Designing a nanobody against a Deinococcus DUF4326 protein

The starting design was a nanobody of 119 residues: QVQLVESGGGLVQAGGSLRLSCAASGSLYDIAARGWYRQAPGKQRELVAAILGYDALRYADSVKGRFTISRDNAKNTVYLQMNSLKPGDTAVYYCNLIRRRRYGFAYYWGQGTQVTVSS

Its target was a DUF4326 domain-containing protein from Deinococcus, or possibly one domain of it: MTHRLLGTVEIGNVRTLVKERGKTYVYVGRGRAPDGLEHAHLGNPFVVGAGYAQGEAAAAFLPWLRTEYRRGAVIRRTLEDLARRVRAGEHLVLVCWCAPRPCHAEHLRSAVLGLAAQD

Backbone model:
């Protein structure tokens, strides 16, 4: 018996990243993507320099992401594209600077996996 | 490109109220968030209240139930209604506006307005 398996979504850190065959690396941080990484434009607007502690910045990202998704912003199309790729079996690594500490990438991972499971 | 002007600060007795205003002008599109932050002497700047994205509201725990953030889009103005003020609310209050850019965000700050709550 054969089952169709969804792809995966992992989180990587730019500083410790070691690329593996069969995985797609997508930059979800602010600023220009490191060389060779696809840029998703999913950076967290809420950062320590703008009056947030590390965990507070990640916590603020979730309600922001939800309202931007619901209003049909570009972010929605980006998340839906990532979800289609996971549904097709692609193995994604969302690359940021702060993992494994709390970071907005965990909210992105959950959103992409949730969207991929709906179809 | 964006200018922010705060008003409404001052001296008030504990238990009193103030309303802060933040008028924005300039390039007011692709707004990711608007909010109020405060900094007391010897402390780090902290979030007080924000409108995240289109309509998600976030408050610091210390001000929930006492402060209300709102906006008037026709005037490009964000307000902070501060009720039941405590001496611990004494700080310089700054308004903030975050615009999305291609590869990140631009952060704009007002010059601040002093709020002093006396016993």
């Amino acid at each position: 018996m054969t089952h169709r398996l969804l792809g995966t979504v992992e989180i990587g850190n730019v500083r410790t990243l070691v690329k593996e065959r069969g995985k797609t690396y997508v930059y979800v941080g602010r600023g220009r993507a490191p060389d060779g990484l696809e840029h998703a434009h999913l950076g967290n607007p809420f950062v320590v320099g703008a009056g947030y502690a590390q965990g507070e910045a990640a916590a603020a990202f979730l309600p922001w992401l939800r309202t931007e998704y619901r209003r049909g912003a570009v972010i929605r199309r980006t998340l839906e594209d990532l979800a289609r790729r996971v549904r097709a079996g692609e193995h994604l690594v969302l690359v940021c600077w702060c993992a494994p500490r709390p970071c907005h990438a965990e909210h992105l991972r959950s959103a992409v996996l949730g969207l991929a499971a709906q179809d | 490109q964006v200018q922010l002007v705060e008003s409404g600060g001052g001296l008030v007795q504990a238990g009193g109220s103030l309303r802060l205003s933040c008028a924005a002008s300039g390039s007011l599109y692709d707004i990711a968030a608007r909010g109020w932050y405060r900094q007391a002497p010897g402390k780090q700047r902290e979030l007080v209240a924000a409108i995240l994205g289109y309509d998600a509201l976030r408050y610091a725990d210390s001000v929930k139930g006492r402060f209300t953030i709102s906006r008037d889009n026709a005037k490009n103005t964000v307000y902070l209604q501060m009720n039941s003020l405590k001496p611990g609310d004494t700080a310089v209050y700054y308004c903030n506006l975050i615009r999305r850019r291609r590869y990140g965000f631009a952060y704009y700050w007002g010059q601040g307005t002093q709020v002093t709550v006396s016993s």

All structures were modelled, and every effect on binding was predicted from those models rather than measured. Numbering runs sequentially along each chain and follows no antibody scheme.

The nanobody began with all three binding loops on the target. In CDR1, the backbone of Ala32 hydrogen-bonded to target Trp64, and Ala33 lay against target Phe46. In CDR2, Leu52 sat among target Phe46, Ala60 and Trp64, while Arg58 rested on target Ala59 and Ala60. In CDR3, Tyr103 lay along target Gly31, Arg32, His39 and His41, while Phe105 and Tyr107 met the loop around target Pro45. Framework residues Tyr37 and Leu47 reached target Gly51 and Tyr52. Each round mutated the best design so far, called the template.

1. Methionine in place of binder Leu52, with valine in place of Phe105, decreased predicted affinity. Met52 kept target Phe46 and Ala60 but exchanged Trp64 for Pro63. The smaller Val105 still touched target Arg30 and Pro45 but no longer reached Gly43 or Asn44. Either loss of packing could have mattered, and the template stayed as it was.

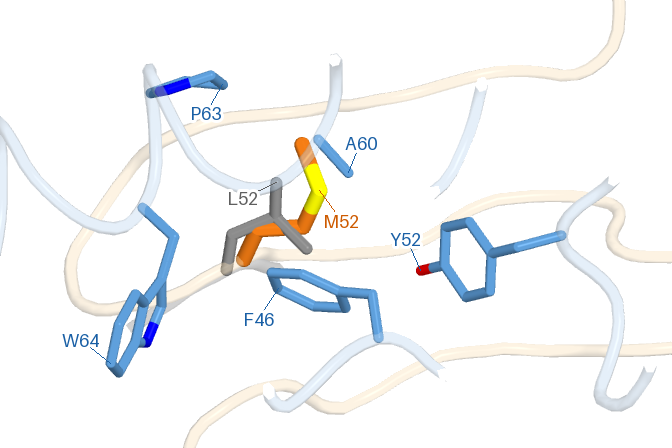
Methionine in place of binder Leu52 near target Phe46, Pro63 and Trp64, with the old side chain gray, the new one orange and target residues blue. In every panel, a dashed line is a polar contact in that particular model; the discussion ignores those that don't recur across predictions.

2. Leucine in place of binder Ala32 and tryptophan in place of Leu52 came out far behind in the prediction. Both original residues had touched target Trp64, so enlarging them may have crowded that helix. The variant could not be placed reliably, which left its contacts unknown.

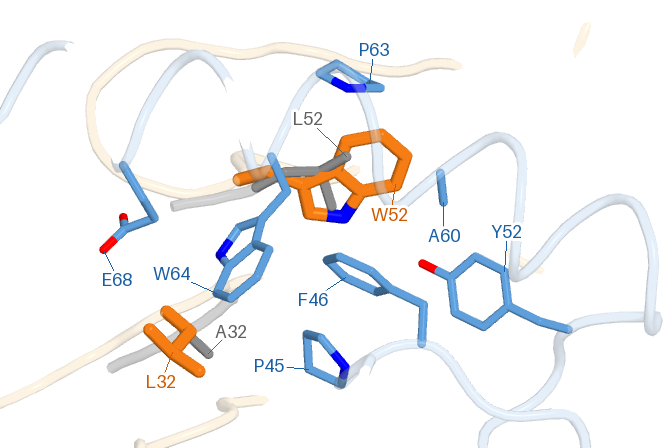
Leucine in place of binder Ala32 and tryptophan in place of Leu52, with target Phe46, Trp64 and Glu68.

3. Phenylalanine in place of binder Tyr107 was computed to be strongly unfavorable. The tyrosine had lain against target Pro45 and Val47 and hydrogen-bonded to the Pro45 backbone, whereas the variant had no dependable binding mode. Phenylalanine lacks only the hydroxyl, which suggested that a hydrogen bond to this target loop was important.

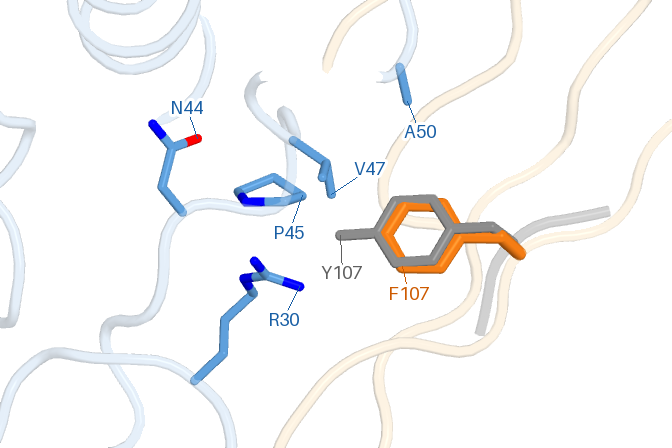
Phenylalanine in place of binder Tyr107, with target Arg30, Pro45 and Val47.

4. With isoleucine in place of binder Leu52 and phenylalanine in place of Tyr107, predicted affinity fell steeply. The complex was again uncertain. Isoleucine branches closer to the backbone and might have fitted differently against target Phe46 and Trp64, but the mutation at 107 had already caused a large loss by itself.

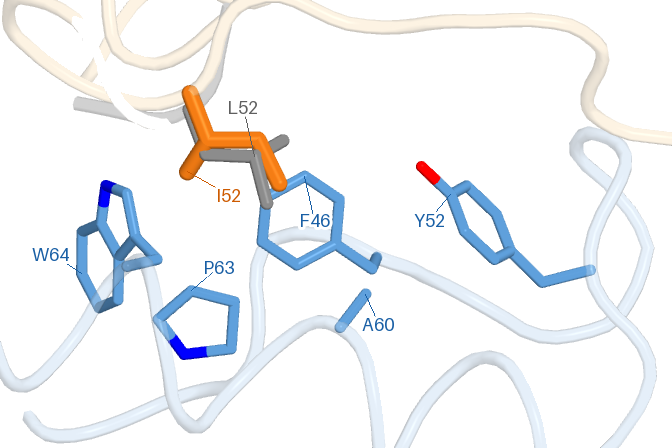
Isoleucine in place of binder Leu52, with target Phe46, Ala60 and Trp64.

5. Lysine in place of binder Leu52, also paired with phenylalanine in place of Tyr107, finished far behind in the prediction. No trustworthy arrangement emerged. Burying a charge in leucine's nonpolar surroundings would usually be costly, although this round could not separate that cost from the missing hydroxyl.

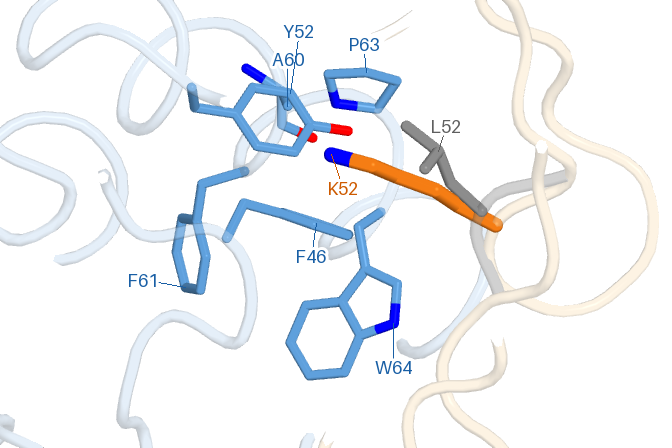
Lysine in place of binder Leu52, laid onto the earlier pose beside target Phe46, Ala60 and Trp64.

6. Leucine in place of binder Gly53 and tryptophan in place of Tyr103 greatly decreased predicted affinity. Leu53 rested on target Thr67, but Trp103 only grazed target His41, giving up the tyrosine's broad contact and its backbone hydrogen bond with target Gly31. The nanobody also shifted, separating its Ala32 from target Trp64. Either mutation could have driven that movement.

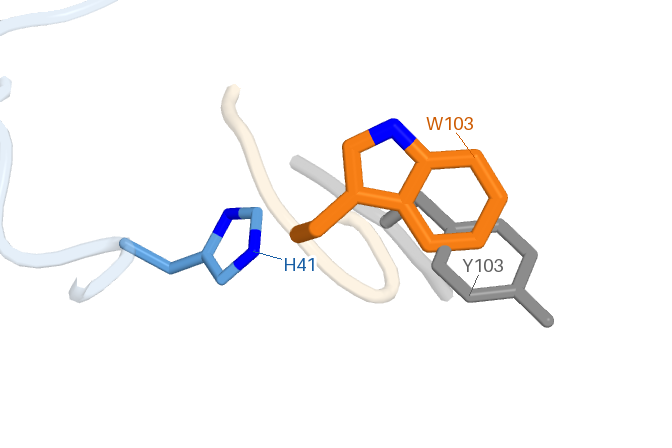
Tryptophan in place of binder Tyr103 near target His41, with the old binder laid onto the new pose.

7. Serine in place of binder Ala32 and phenylalanine in place of Arg58 increased predicted affinity, and both entered the template. Ser32 hydrogen-bonded to target Glu68 as well as Trp64, a role suited to a small polar residue. Phe58 kept the contacts with target Ala59 and Ala60 and added Glu56, plausibly because small alanines leave room for a ring to lie on a helix. The nanobody shifted, its Tyr37 leaving target Gly51 and Tyr52 for Val48, and its Leu47 meeting target Phe46. The gain could not be assigned to either mutation alone.

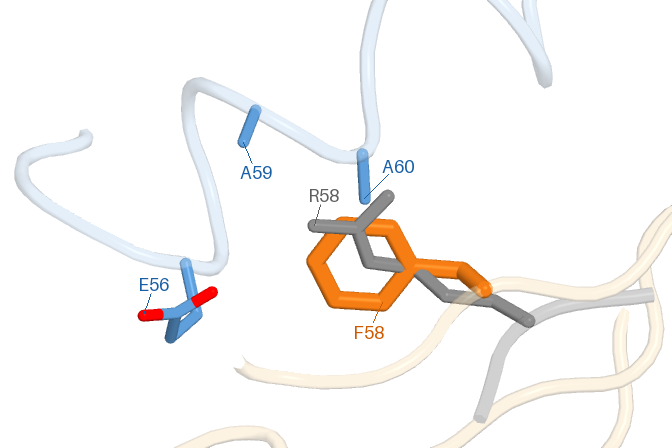
Phenylalanine in place of binder Arg58, with target Glu56, Ala59 and Ala60.

8. Histidine in place of binder Arg100 left predicted affinity about the same. In the shifted template, Arg100 formed a salt bridge with target Glu68 but also lay close to the positive target Arg71. Histidine made a hydrogen bond to Glu68 instead. Giving up an attraction and a repulsion together may have balanced out, and arginine was retained.

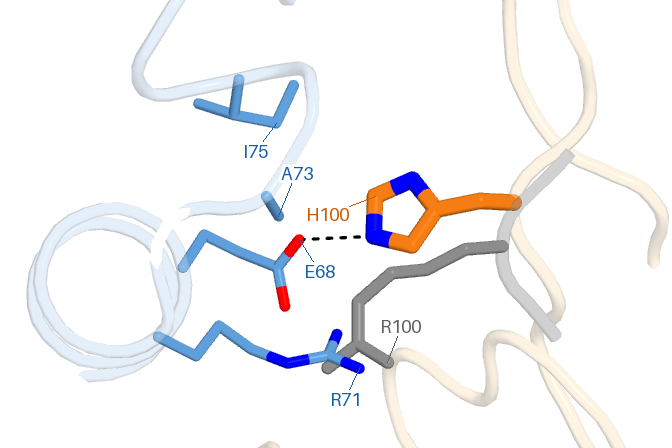
Histidine in place of binder Arg100, with target Glu68 and Arg71.

9. Leucine in place of binder Tyr103 came out ahead in the prediction and was carried forward. By this stage the tyrosine touched only target His41, and leucine did likewise. Elsewhere, binder Tyr107 gained contact with target Arg30, binder Arg100 stopped packing against target Arg71, and binder Asp61 lost a backbone hydrogen bond to target Glu56. These contacts did not clearly explain the gain.

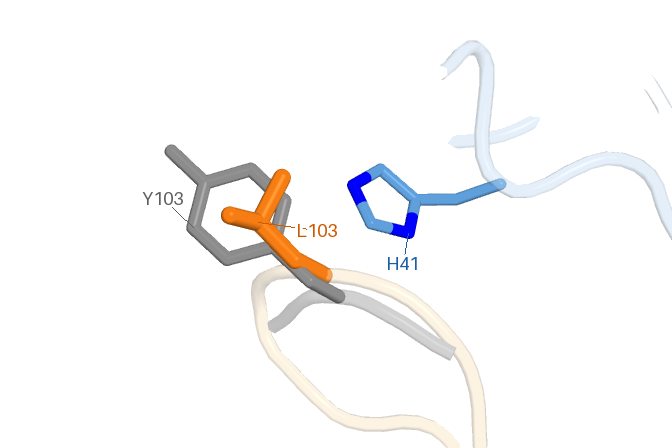
Leucine in place of binder Tyr103, with target His41.

10. Tyrosine in place of binder Ser32 was computed to be highly unfavorable. The ring lay against target Trp64 and Glu68 without serine's hydrogen bonds. Binder Arg100 also lost its salt bridge to Glu68, and binder Leu103 left target His41. A bulky residue here seemed to disrupt the polar contacts around it.

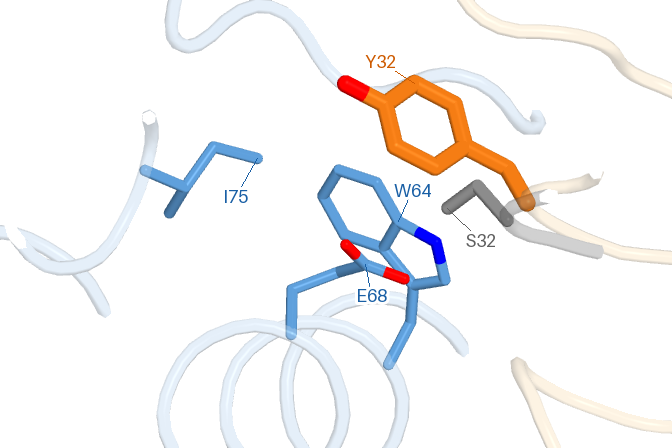
Tyrosine in place of binder Ser32, with target Trp64, Glu68 and Ile75.

11. With glutamate in place of binder Tyr54 and arginine in place of Tyr107, predicted affinity increased, and the pair joined the template. Tyr107 had been resting on target Arg30 and Pro45. Arg107 hydrogen-bonded to the backbone of target Pro45 and Val47, despite the nearby like charge of Arg30. Its long side chain carries donors well suited to backbone carbonyls. Glu54, like the tyrosine before it, only brushed target Arg71, though attraction between their opposite charges may also have contributed.

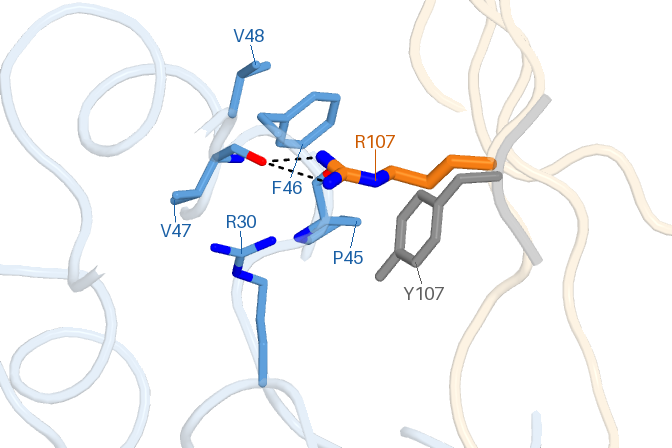
Arginine in place of binder Tyr107, with target Arg30, Pro45 and Val47.

12. Leucine in place of binder Phe58 and asparagine in place of Arg107 fell far behind the template in the prediction. Leu58 kept target Ala60 but lost Glu56 and Ala59. Asn107 scarcely reached target Pro45 and Val47, and the hydrogen bonds to their backbone disappeared. Asparagine can donate such bonds, so reach appeared to be the problem, as it may have been at 58.

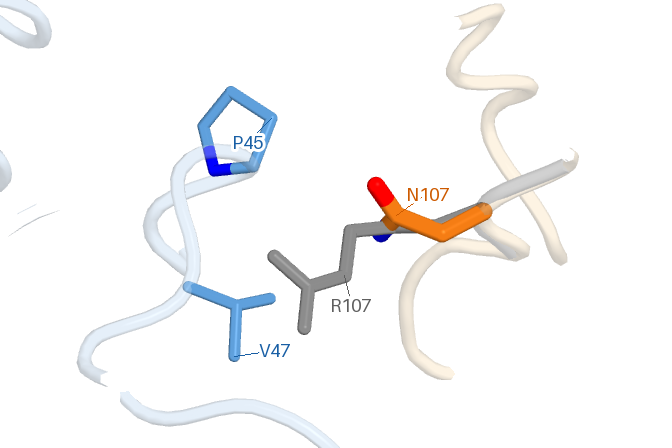
Asparagine in place of binder Arg107 near target Pro45 and Val47, with the old binder laid onto the new pose.

13. Lysine in place of binder Leu103 was computed to be roughly neutral, and leucine stayed. Both touched target His41. The hydrocarbon stretch of lysine could presumably stand in for leucine while its charged tip remained in water.

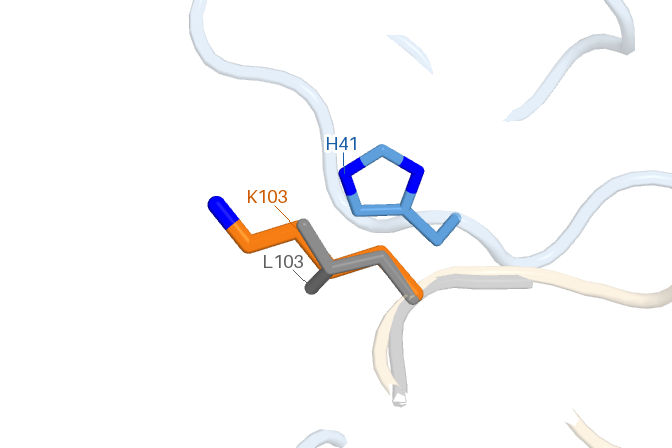
Lysine in place of binder Leu103, with target His41.

14. Proline in place of binder Ala33 and tryptophan in place of Phe58 sharply decreased predicted affinity. Ala33 had touched target Phe46, and Phe58 had covered the helix at target Glu56, Ala59 and Ala60. The variant's placement was too uncertain to interpret. Proline may have distorted the backbone, or tryptophan may have been too large.

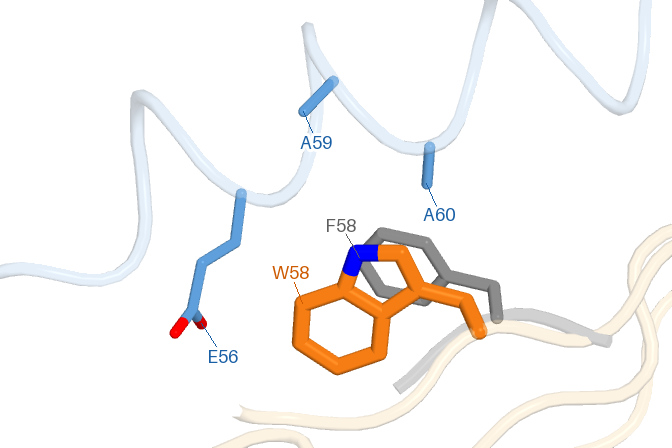
Tryptophan in place of binder Phe58, with target Glu56, Ala59 and Ala60.

15. Aspartate in place of binder Ser32, together with methionine in place of Phe58, was computed to be very unfavorable. No reliable complex was obtained. In the template's geometry, aspartate would have brought a negative charge up to target Glu68, and methionine would have replaced a flat ring on the helix with a flexible chain. Either might have been responsible.

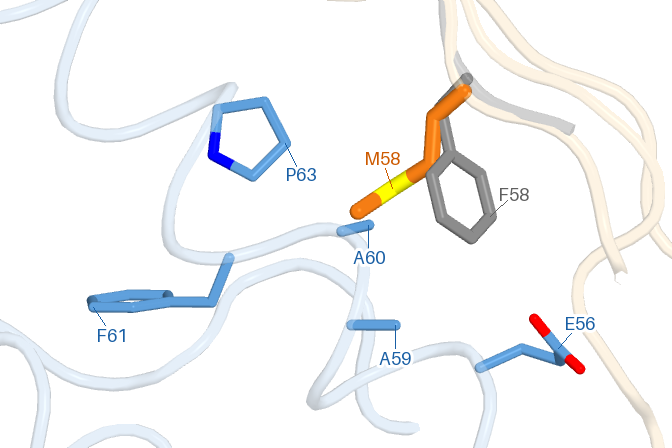
Methionine in place of binder Phe58, laid onto the earlier pose beside target Glu56, Ala59 and Ala60.

16. Leucine in place of binder Ser32 caused a large decrease in predicted affinity. It touched target Trp64 but lost the hydrogen bonds to that residue and Glu68, while binder Arg100 lost its packing against target Glu68 and Arg71. As with tyrosine, this single mutation suggested that bulk was a poor substitute for a small hydrogen-bonding side chain.

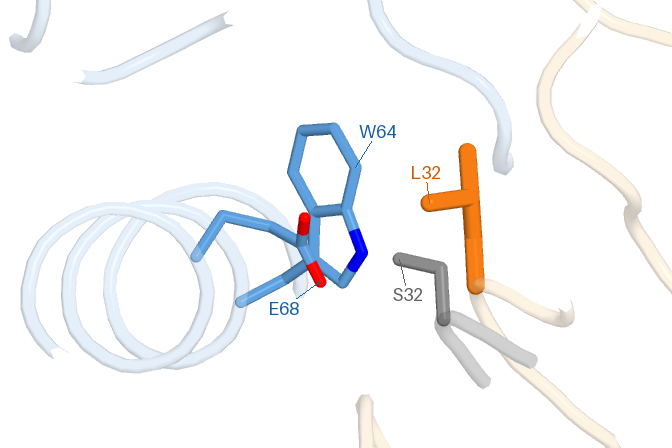
Leucine in place of binder Ser32, with target Trp64 and Glu68.

17. Leucine in place of binder Arg100 and alanine in place of Gly104 came out far behind in the prediction. The variant had no well-defined position on the target. Leucine could offer target Glu68 neither arginine's salt bridge nor histidine's hydrogen bond. Gly104 had only skimmed target His41, but its flexibility may have helped shape CDR3.

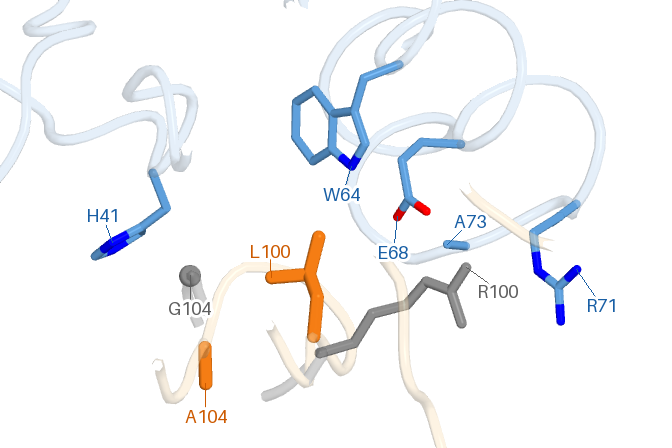
Leucine in place of binder Arg100 and alanine in place of Gly104, laid onto the earlier pose beside target His41, Glu68 and Arg71.

18. With tyrosine in place of both Leu52 and Arg102 of the binder, predicted affinity dropped greatly. Leu52 had nestled against target Phe46, Pro63 and Trp64, whereas Arg102 had hardly met target Val74. Crowding at binder position 52 was therefore a plausible cause, but the mutations were not tested separately and their new contacts could not be established.

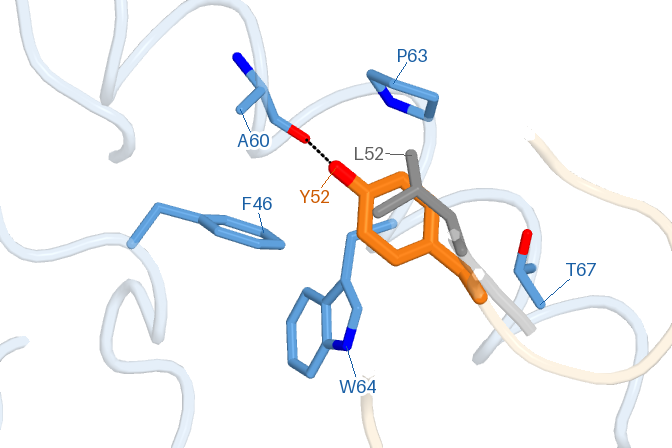
Tyrosine in place of binder Leu52, with target Phe46, Pro63 and Trp64.

The best design overall was the template from round 11: QVQLVESGGGLVQAGGSLRLSCAASGSLYDISARGWYRQAPGKQRELVAAILGEDALFYADSVKGRFTISRDNAKNTVYLQMNSLKPGDTAVYYCNLIRRRRLGFARYWGQGTQVTVSS

It carried serine in place of Ala32, glutamate in place of Tyr54, phenylalanine in place of Arg58, leucine in place of Tyr103 and arginine in place of Tyr107. It came out far ahead of the starting design in the prediction, and its interface was modelled with confidence.

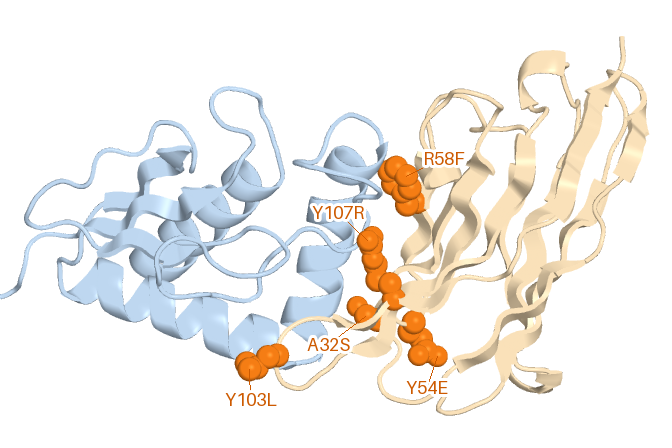
The whole final complex, with the target pale blue, the binder pale orange and the side chains that differ from the start as orange spheres.

Against this target, the predictions favored a nonpolar center flanked by hydrogen bonds. Binder Ala33, Leu47, Leu52 and Ile98 gathered around target Phe46, binder Phe105 met target Trp64, and framework residues Tyr37, Arg45 and Trp109 covered target Val48. Around that center, the favored binder had a small, uncharged hydrogen-bonding residue at 32 for target Trp64 and Glu68, and a phenyl ring at 58 for the helix at target Ala59 and Ala60. It also had a polar partner for Glu68 at 100, either arginine or histidine, and a long hydrogen-bond donor at 107 for the backbone of target Pro45 and Val47. Binder position 103 accepted leucine or lysine about equally.

The clearest things to avoid, according to the predictions, were bulky side chains at binder position 32 and removal of the donor at 107, since single mutations exposed both. Every replacement of binder Leu52 or Phe58 also came out behind, but always alongside another mutation, so the case for keeping those residues was less direct.